Q: The target is a peptidase S24/S26A/S26B/S26C domain-containing protein from Snodgrassella alvi: MVEVSEKWARNNIGNNLKSISIITASGDSMHPTFHNGDWLFVDQTINFYEGDGIYVFASAIGLKVKRLQRALNGDLWVVSDNKAYTIDVIPKSELDTIKICGKVVATLRLERI

The starting minibinder is: DSVVSLRKPMNRREFREFLEAAMRIANYGEKRLEKEDDENLPDDEKIWKNQQKESIKIVKKIIKEAMAALKKS

Co-folded model of the target and the binder:
């Protein structure tokens, strides 16, 4: 039982379940990638920018879940996948104003049964 | 993108396996968070900890309800 469920998790989420946090998404800024109420599986060992991807980070205005992309000039683009939202830019000189908490490695949409 | 979506339909066995894995992940997170002294955490770390705590409560409730429903059917 436990072995089978761990095999499933390794195949779909990641090898180190102890480093994974589950959080629930709120809002619509990352639609259609994920929706309000979806479960996000976050790898806490990736608490730094390791390349383009979706991250959980803390800023002066609170906790955010967004796509991060590093521009060639070193600036950090904070991208909402919902096109109705604008892209925010963090200048390379201000990168210490955010703290990356983890990287989203999987999402689950819960639909009514 | 590097994010895996788990939106595919699951058969009954796969869904049970998922629920068990998710419960293990939630329990690991709960244990990790119990080791921290909240009073001395920076604000950004408090925000992240609190988000995790709230999400774990929601997730565990949903898992328990789903497991109960599987036993009835």
């Amino acid at each position: 039982m436990v072995e089978v469920s761990e095999k499933w998790a390794r195949n779909n989420i990641g090898n180190n379940l102890k480093s994974i946090s589950i959080i629930t998404a709120s809002g619509d800024s990352m639609h259609p990638t994920f929706h309000n109420g979806d479960w996000l599986f976050v790898d806490q060992t990736i608490n730094f920018y390791e390349g383009d991807g979706i991250y959980v980070f803390a800023s002066a205005i609170g906790l955010k879940v967004k796509r991060l992309q590093r521009a060639l000039n070193g600036d950090l683009w904070v991208v909402s996948d919902n096109k109705a939202y604008t892209i925010d830019v963090i200048p390379k000189s201000e990168l210490d104003t955010i703290k990356i908490c983890g990287k989203v490695v999987a999402t689950l949409r819960l639909e009514r049964i | 993108d590097s994010v895996v979506s788990l939106r595919k339909p699951m058969n009954r066995r796969e869904f049970r396996e998922f629920l068990e894995a998710a419960m293990r992940i939630a329990n690991y997170g709960e244990k990790r968070l119990e080791k921290e002294d909240d009073e001395n955490l920076p604000d950004d770390e408090k925000i992240w900890k609190n988000q995790q705590k709230e999400s774990i409560k929601i997730v565990k409730k949903i898992i328990k309800e789903a497991m109960a429903a599987l036993k009835k059917s």

A: All structures and outcomes here are computed from modelled complexes, not measured.

Q: What happens with leucine in place of the binder's Ile25 and phenylalanine in place of Glu45?

A: Predicted affinity falls sharply, so the starting design stays. Ile25, in the first helix, sat against the target's Leu17, Ile20, Ile22 and Phe41, while Glu45, in the second, formed a salt bridge with Lys99. The variant cannot be placed reliably, leaving the cause unclear.

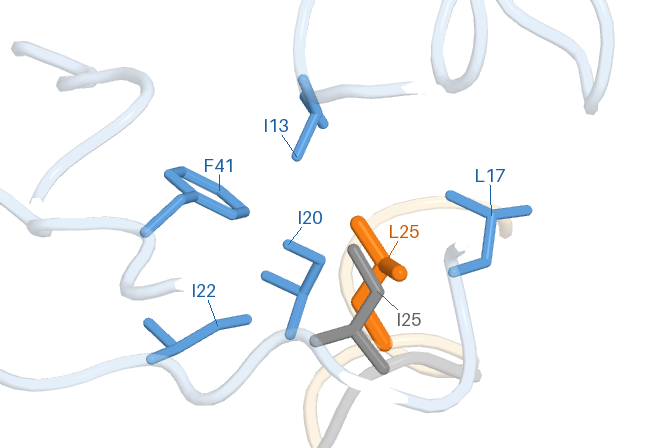
Leucine in place of Ile25 near target Leu17, Ile20, Ile22 and Phe41, with the old side chain gray, the new orange and target residues blue. Only one of the repeated predictions is pictured each time, with dashes for its possible hydrogen bonds; only those that persist from model to model count as bonds in the text.

Q: And phenylalanine in place of Leu6, in the binder's strand?

A: Predicted affinity holds level, and the substitution is dropped. The ring keeps leucine's contact with target Leu108 but loses Asn12 and Thr107. Binder positions 4 and 6 also lose their backbone hydrogen bonds to the target's strand, surprisingly at no apparent cost.

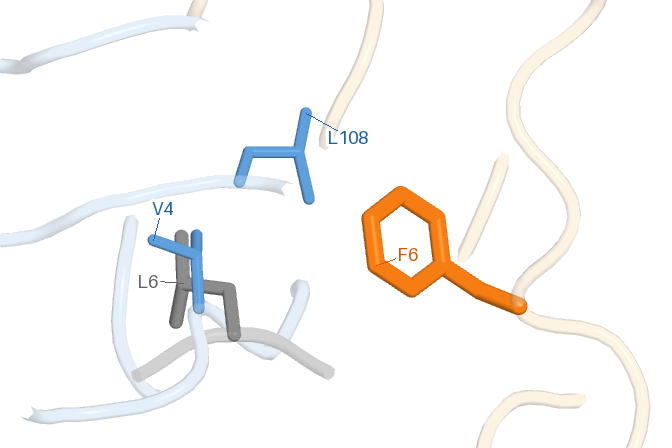
Phenylalanine in place of Leu6, with target Val4 and Leu108 and the old binder overlaid on the new pose.

Q: What about glutamine in place of Glu45?

A: The modelled interface is about as good, and Glu45 stays. Neutral glutamine gives up the salt bridge to target Lys99 and finds no lasting partner, suggesting that this charge pair contributes little.

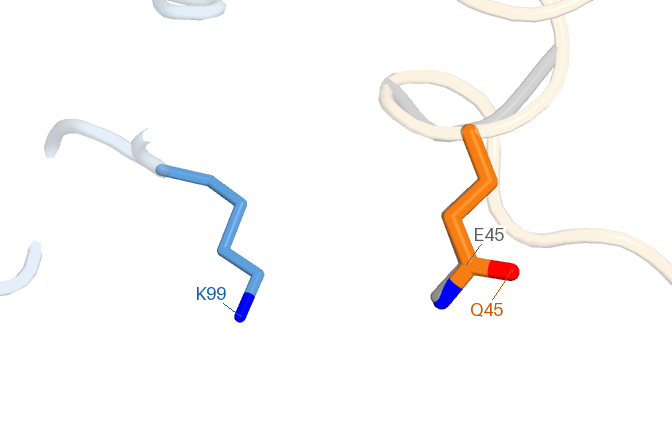
Glutamine in place of Glu45, with target Lys99.

Q: Lysine in place of Val4, with tyrosine in place of Arg24?

A: This is a better predicted binder and becomes the running best. Lys4 keeps the strand's backbone bonds to target Val105 and Thr107, while its longer side chain reaches Asn12 and hydrogen-bonds to the backbone of Asn11. In the first helix, Tyr24 trades a salt bridge with target Glu6 for hydrophobic contact with Leu17, which binder Tyr28 loses. Either substitution could be responsible.

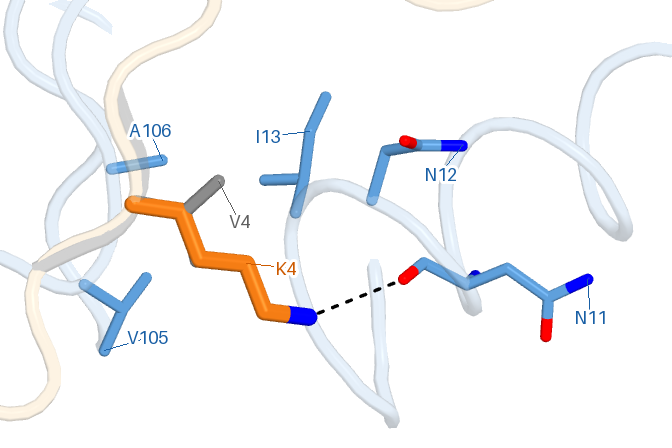
Lysine in place of Val4, with target Asn11, Asn12, Val105 and Ala106.

Q: How about asparagine in place of Asp1 and glycine in place of Val3?

A: The pair makes little predicted difference and is set aside. The binder's tip loses its salt bridge to target Arg67, and glycine only grazes Val104 and Ala106, where valine nestled. Neither contact seems essential.

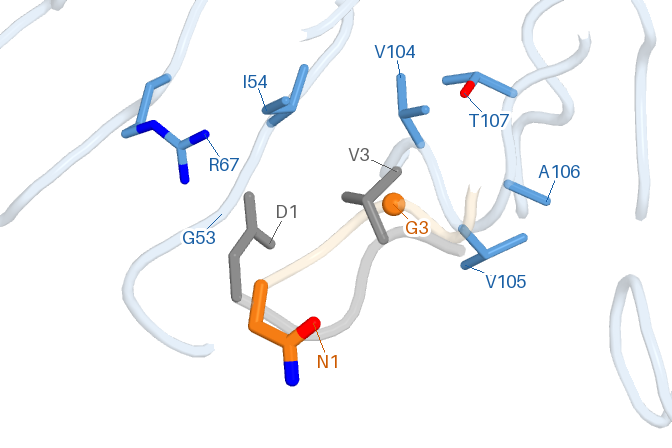
Asparagine in place of Asp1 and glycine in place of Val3, with target Arg67, Val104 and Ala106.

Q: Glycine in place of Ile47, and glutamate in place of Gln52?

A: The modelled interface deteriorates badly, and both are discarded. Glycine nearly abandons target Leu63 and may loosen the binder's second helix. Glu52 keeps the hydrogen bond to target Ser21 but brings a charge that could be costly to bury. Their effects cannot be separated.

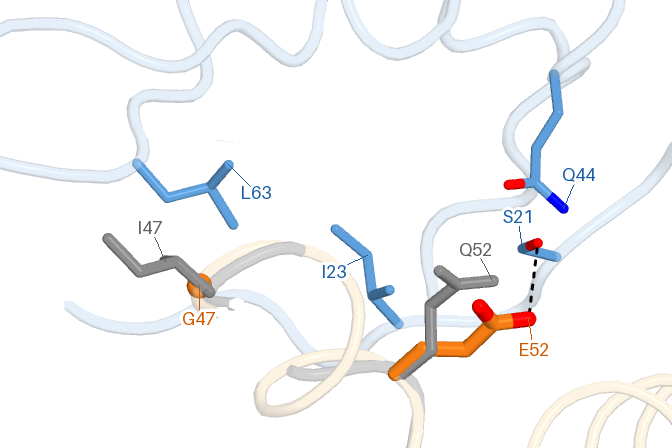
Glycine in place of Ile47 and glutamate in place of Gln52, with target Ser21 and Leu63.

Q: What does isoleucine in place of Leu6 do?

A: Predicted affinity barely moves, so leucine remains. Isoleucine keeps target Phe41, Leu108 and the backbone bond to Thr107, exchanging Asn12 for Trp8 and Ala106. This hydrophobic patch seems to accept either shape.

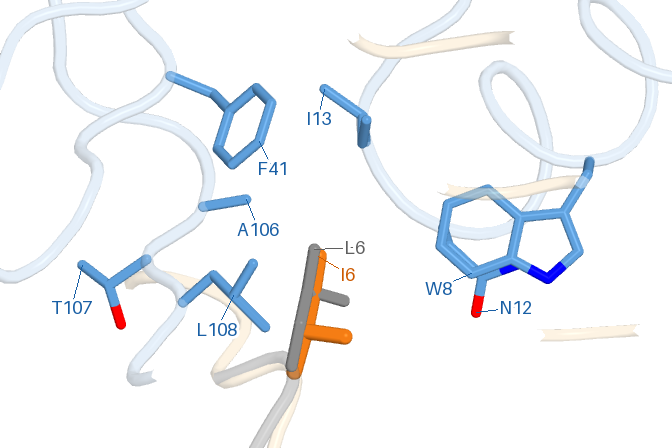
Isoleucine in place of Leu6, with target Trp8, Phe41, Ala106 and Leu108.

Q: And phenylalanine in place of Leu6, now that Lys4 and Tyr24 are present?

A: There is no clear predicted gain or loss, and the running best stands. Phe6 meets target Trp8 instead of Phe41 and adds a backbone bond to Arg109, while binder Glu45 loses its salt bridge. The changes may offset one another.

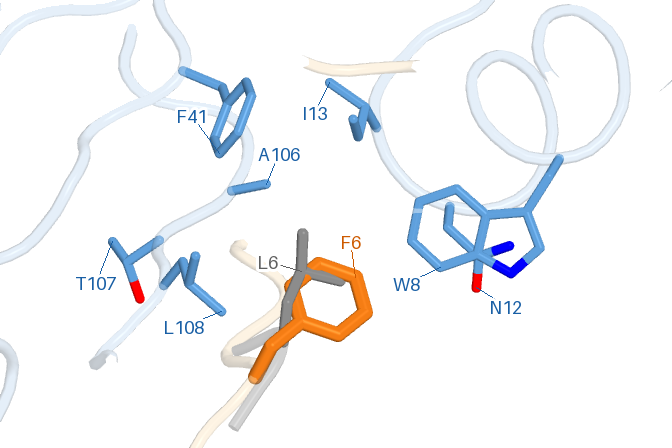
Phenylalanine in place of Leu6, with target Trp8, Asn12, Phe41 and Leu108.

Q: Suppose phenylalanine in place of Leu6 comes with asparagine in place of Asp44?

A: Binding is expected to be much the same, and neither is kept. The ring sits much as in the previous variant, also reaching target Ile13. Asn44, in the second helix, rests against target Lys99 as aspartate did, so its charge appears dispensable.

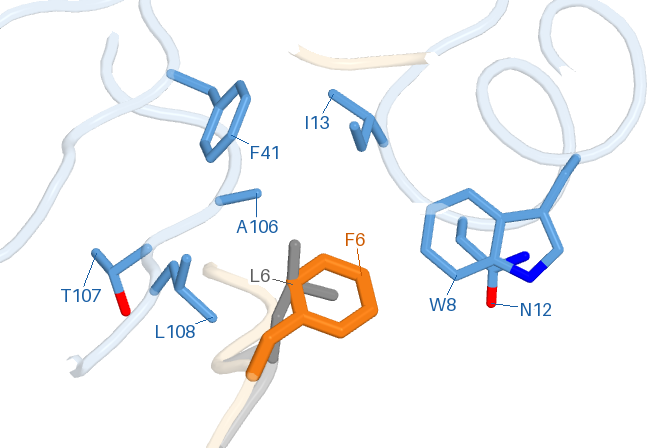
Phenylalanine in place of Leu6, with target Trp8, Asn12, Ile13 and Leu108.

Q: What about glutamate in place of Gln51 and methionine in place of Gln52?

A: That is a large predicted loss, so both glutamines stay. Glu51 still lies against target Ile23 and Leu63, putting a charge beside hydrophobic side chains. Met52 touches target Ser21 but no longer hydrogen-bonds to it. Either mismatch could explain the result.

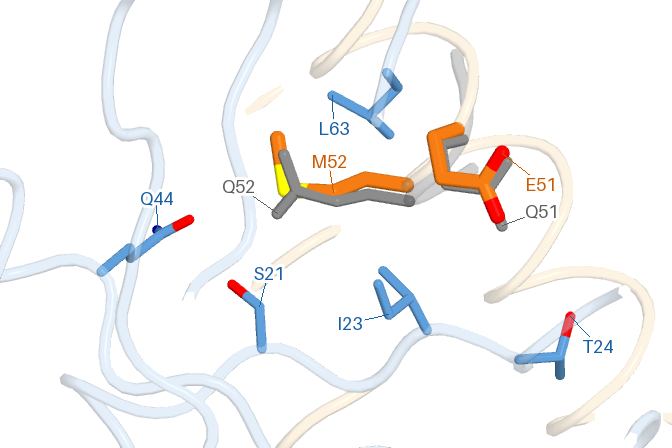
Glutamate in place of Gln51 and methionine in place of Gln52, with target Ser21, Ile23 and Leu63.

Q: Proline in place of Lys8, in the loop after the binder's strand?

A: Predicted affinity rises, making this the running best. Lysine had no consistent partner, whereas proline leans against target Leu108. Binder Leu6 exchanges Phe41 for Trp8 and gains a backbone bond to Arg109. Proline's rigid ring may hold the loop in a shape that extends the strand pairing.

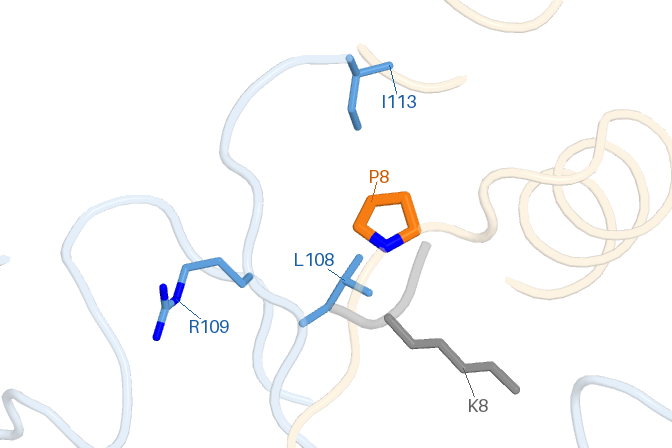
Proline in place of Lys8, with target Leu108 and Arg109 and the old binder overlaid on the new pose.

Q: Isoleucine in place of Val59?

A: The modelled interface is essentially as good as before, and valine is retained. From the second helix, both touch target Ile22 and Trp39. The larger isoleucine also reaches Thr24, without evident benefit.

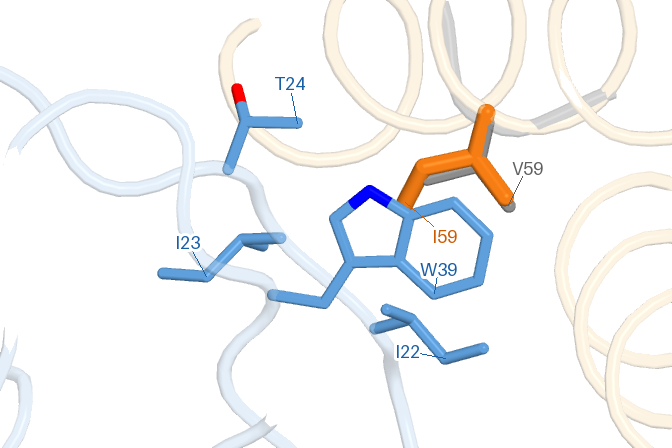
Isoleucine in place of Val59, with target Ile22, Thr24 and Trp39.

Q: And serine in place of Glu17, with threonine in place of Ser55?

A: This variant is expected to be a much weaker binder and is dropped. Ser17, in the first helix, loses glutamate's hydrogen bond to target Ser5 and touches Trp8 instead. Thr55 meets target Ile22 and Ile23 but loses serine's hydrogen bonds to Thr24, perhaps because its methyl group turns the hydroxyl away. Binder Leu6 and Arg7 also lose contacts, and no single cause is established.

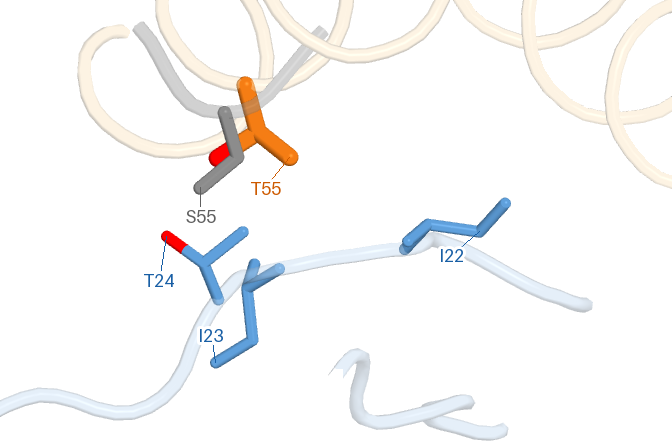
Threonine in place of Ser55, with target Ile22, Ile23 and Thr24.

Q: What about glycine in place of Ala21 and serine in place of Ala22?

A: The modelled interface improves, and the running best takes both. These first-helix positions only brush the target before and after: Gly21 near Ser5 and Ala9, and Ser22 near Trp8, Ile22, Trp39 and Phe41. Binder Lys4 gains a hydrogen bond to the backbone of Asn12, and Tyr24 meets Glu6 instead of Met1. The helix may settle differently, but the local contacts hardly explain the outcome.

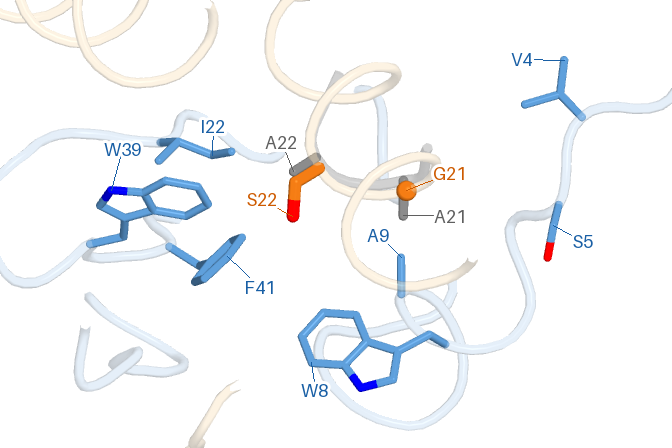
Glycine in place of Ala21 and serine in place of Ala22, with target Ser5, Trp8, Ala9, Trp39 and Phe41.

Q: Phenylalanine in place of Leu6, with threonine in place of Ile62?

A: It is a poorer predicted binder, so neither is adopted. Smaller, more polar Thr62, in the second helix, keeps target Trp39 but loses Ile113. Phe6 trades target Ala106 for Ile13, while binder Val3 and Pro8 lose Ile54 and Leu108, respectively. Either site could account for the loss.

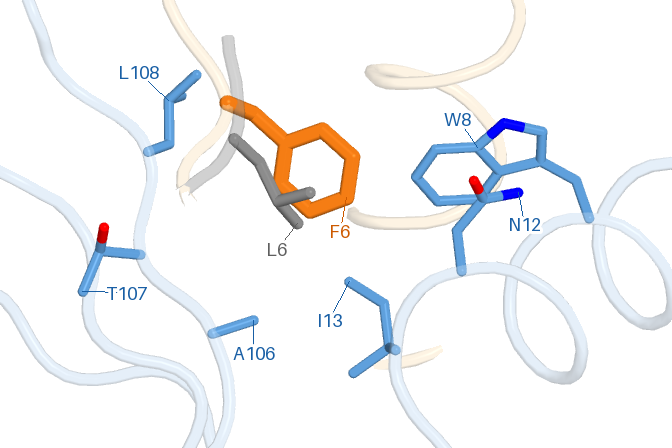
Phenylalanine in place of Leu6, with target Trp8, Ile13, Ala106 and Leu108.

Q: And phenylalanine in place of Leu6, with arginine in place of Ala66?

A: Predicted affinity falls, leaving the running best unchanged. Arg66, in the second helix, skims target Ile113 as alanine did, along with Leu110. Phe6 trades target Trp8 for Ile13, and the same Val3 and Pro8 contacts disappear. The ring, tolerated earlier, may fit less well beside Pro8, but it is never tried alone in this background.

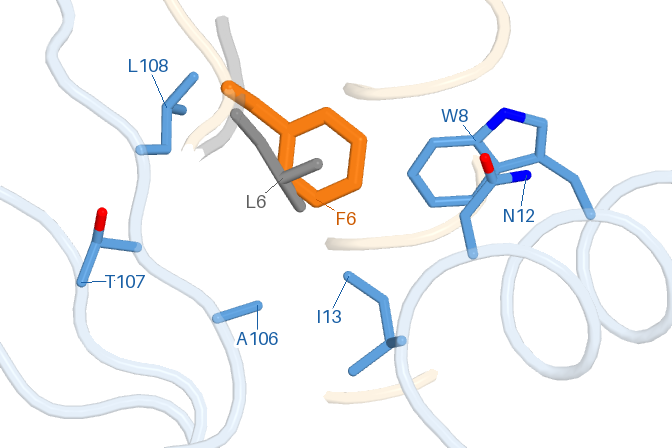
Phenylalanine in place of Leu6, with target Asn12, Ile13, Ala106 and Leu108.

Q: Which design is best overall?

A: The one carrying Lys4, Pro8, Gly21, Ser22 and Tyr24, a far better predicted binder than the start: DSVKSLRPPMNRREFREFLEGSMYIANYGEKRLEKEDDENLPDDEKIWKNQQKESIKIVKKIIKEAMAALKKS

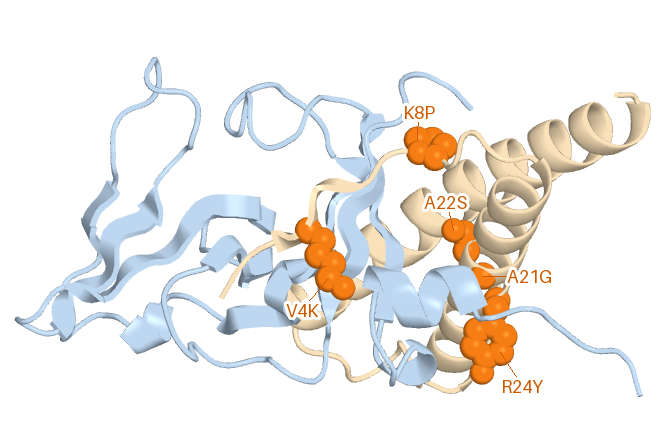
The final complex, with the target pale blue, the binder pale orange and side chains that differ from the start as orange spheres.

Q: What does this target want from a binder?

A: The predictions favor a strand paired with target Val105, Thr107 and Arg109, with a hydrophobic side chain at binder position 6 and proline at 8. They also favor Lys4 together with Tyr24, and small Gly21 together with Ser22.

In the modelled helices, binder Phe18, Ile25, Val59 and Ile62 cover the hydrophobic surface around target Trp8, Ile22 and Trp39, while Ile47 and Trp48 cover Leu63. Phe18 and Trp48 are never varied. Binder Gln52 and Ser55 supply hydrogen bonds to target Ser21 and Thr24.

The predictions favor keeping those polar partners and avoiding new charges at 51 and 52, smaller residues at 47 and 62, or a ring at 6 beside Pro8, though each warning comes from paired substitutions. The binder's charges at 1, 44 and 45 appear to matter little.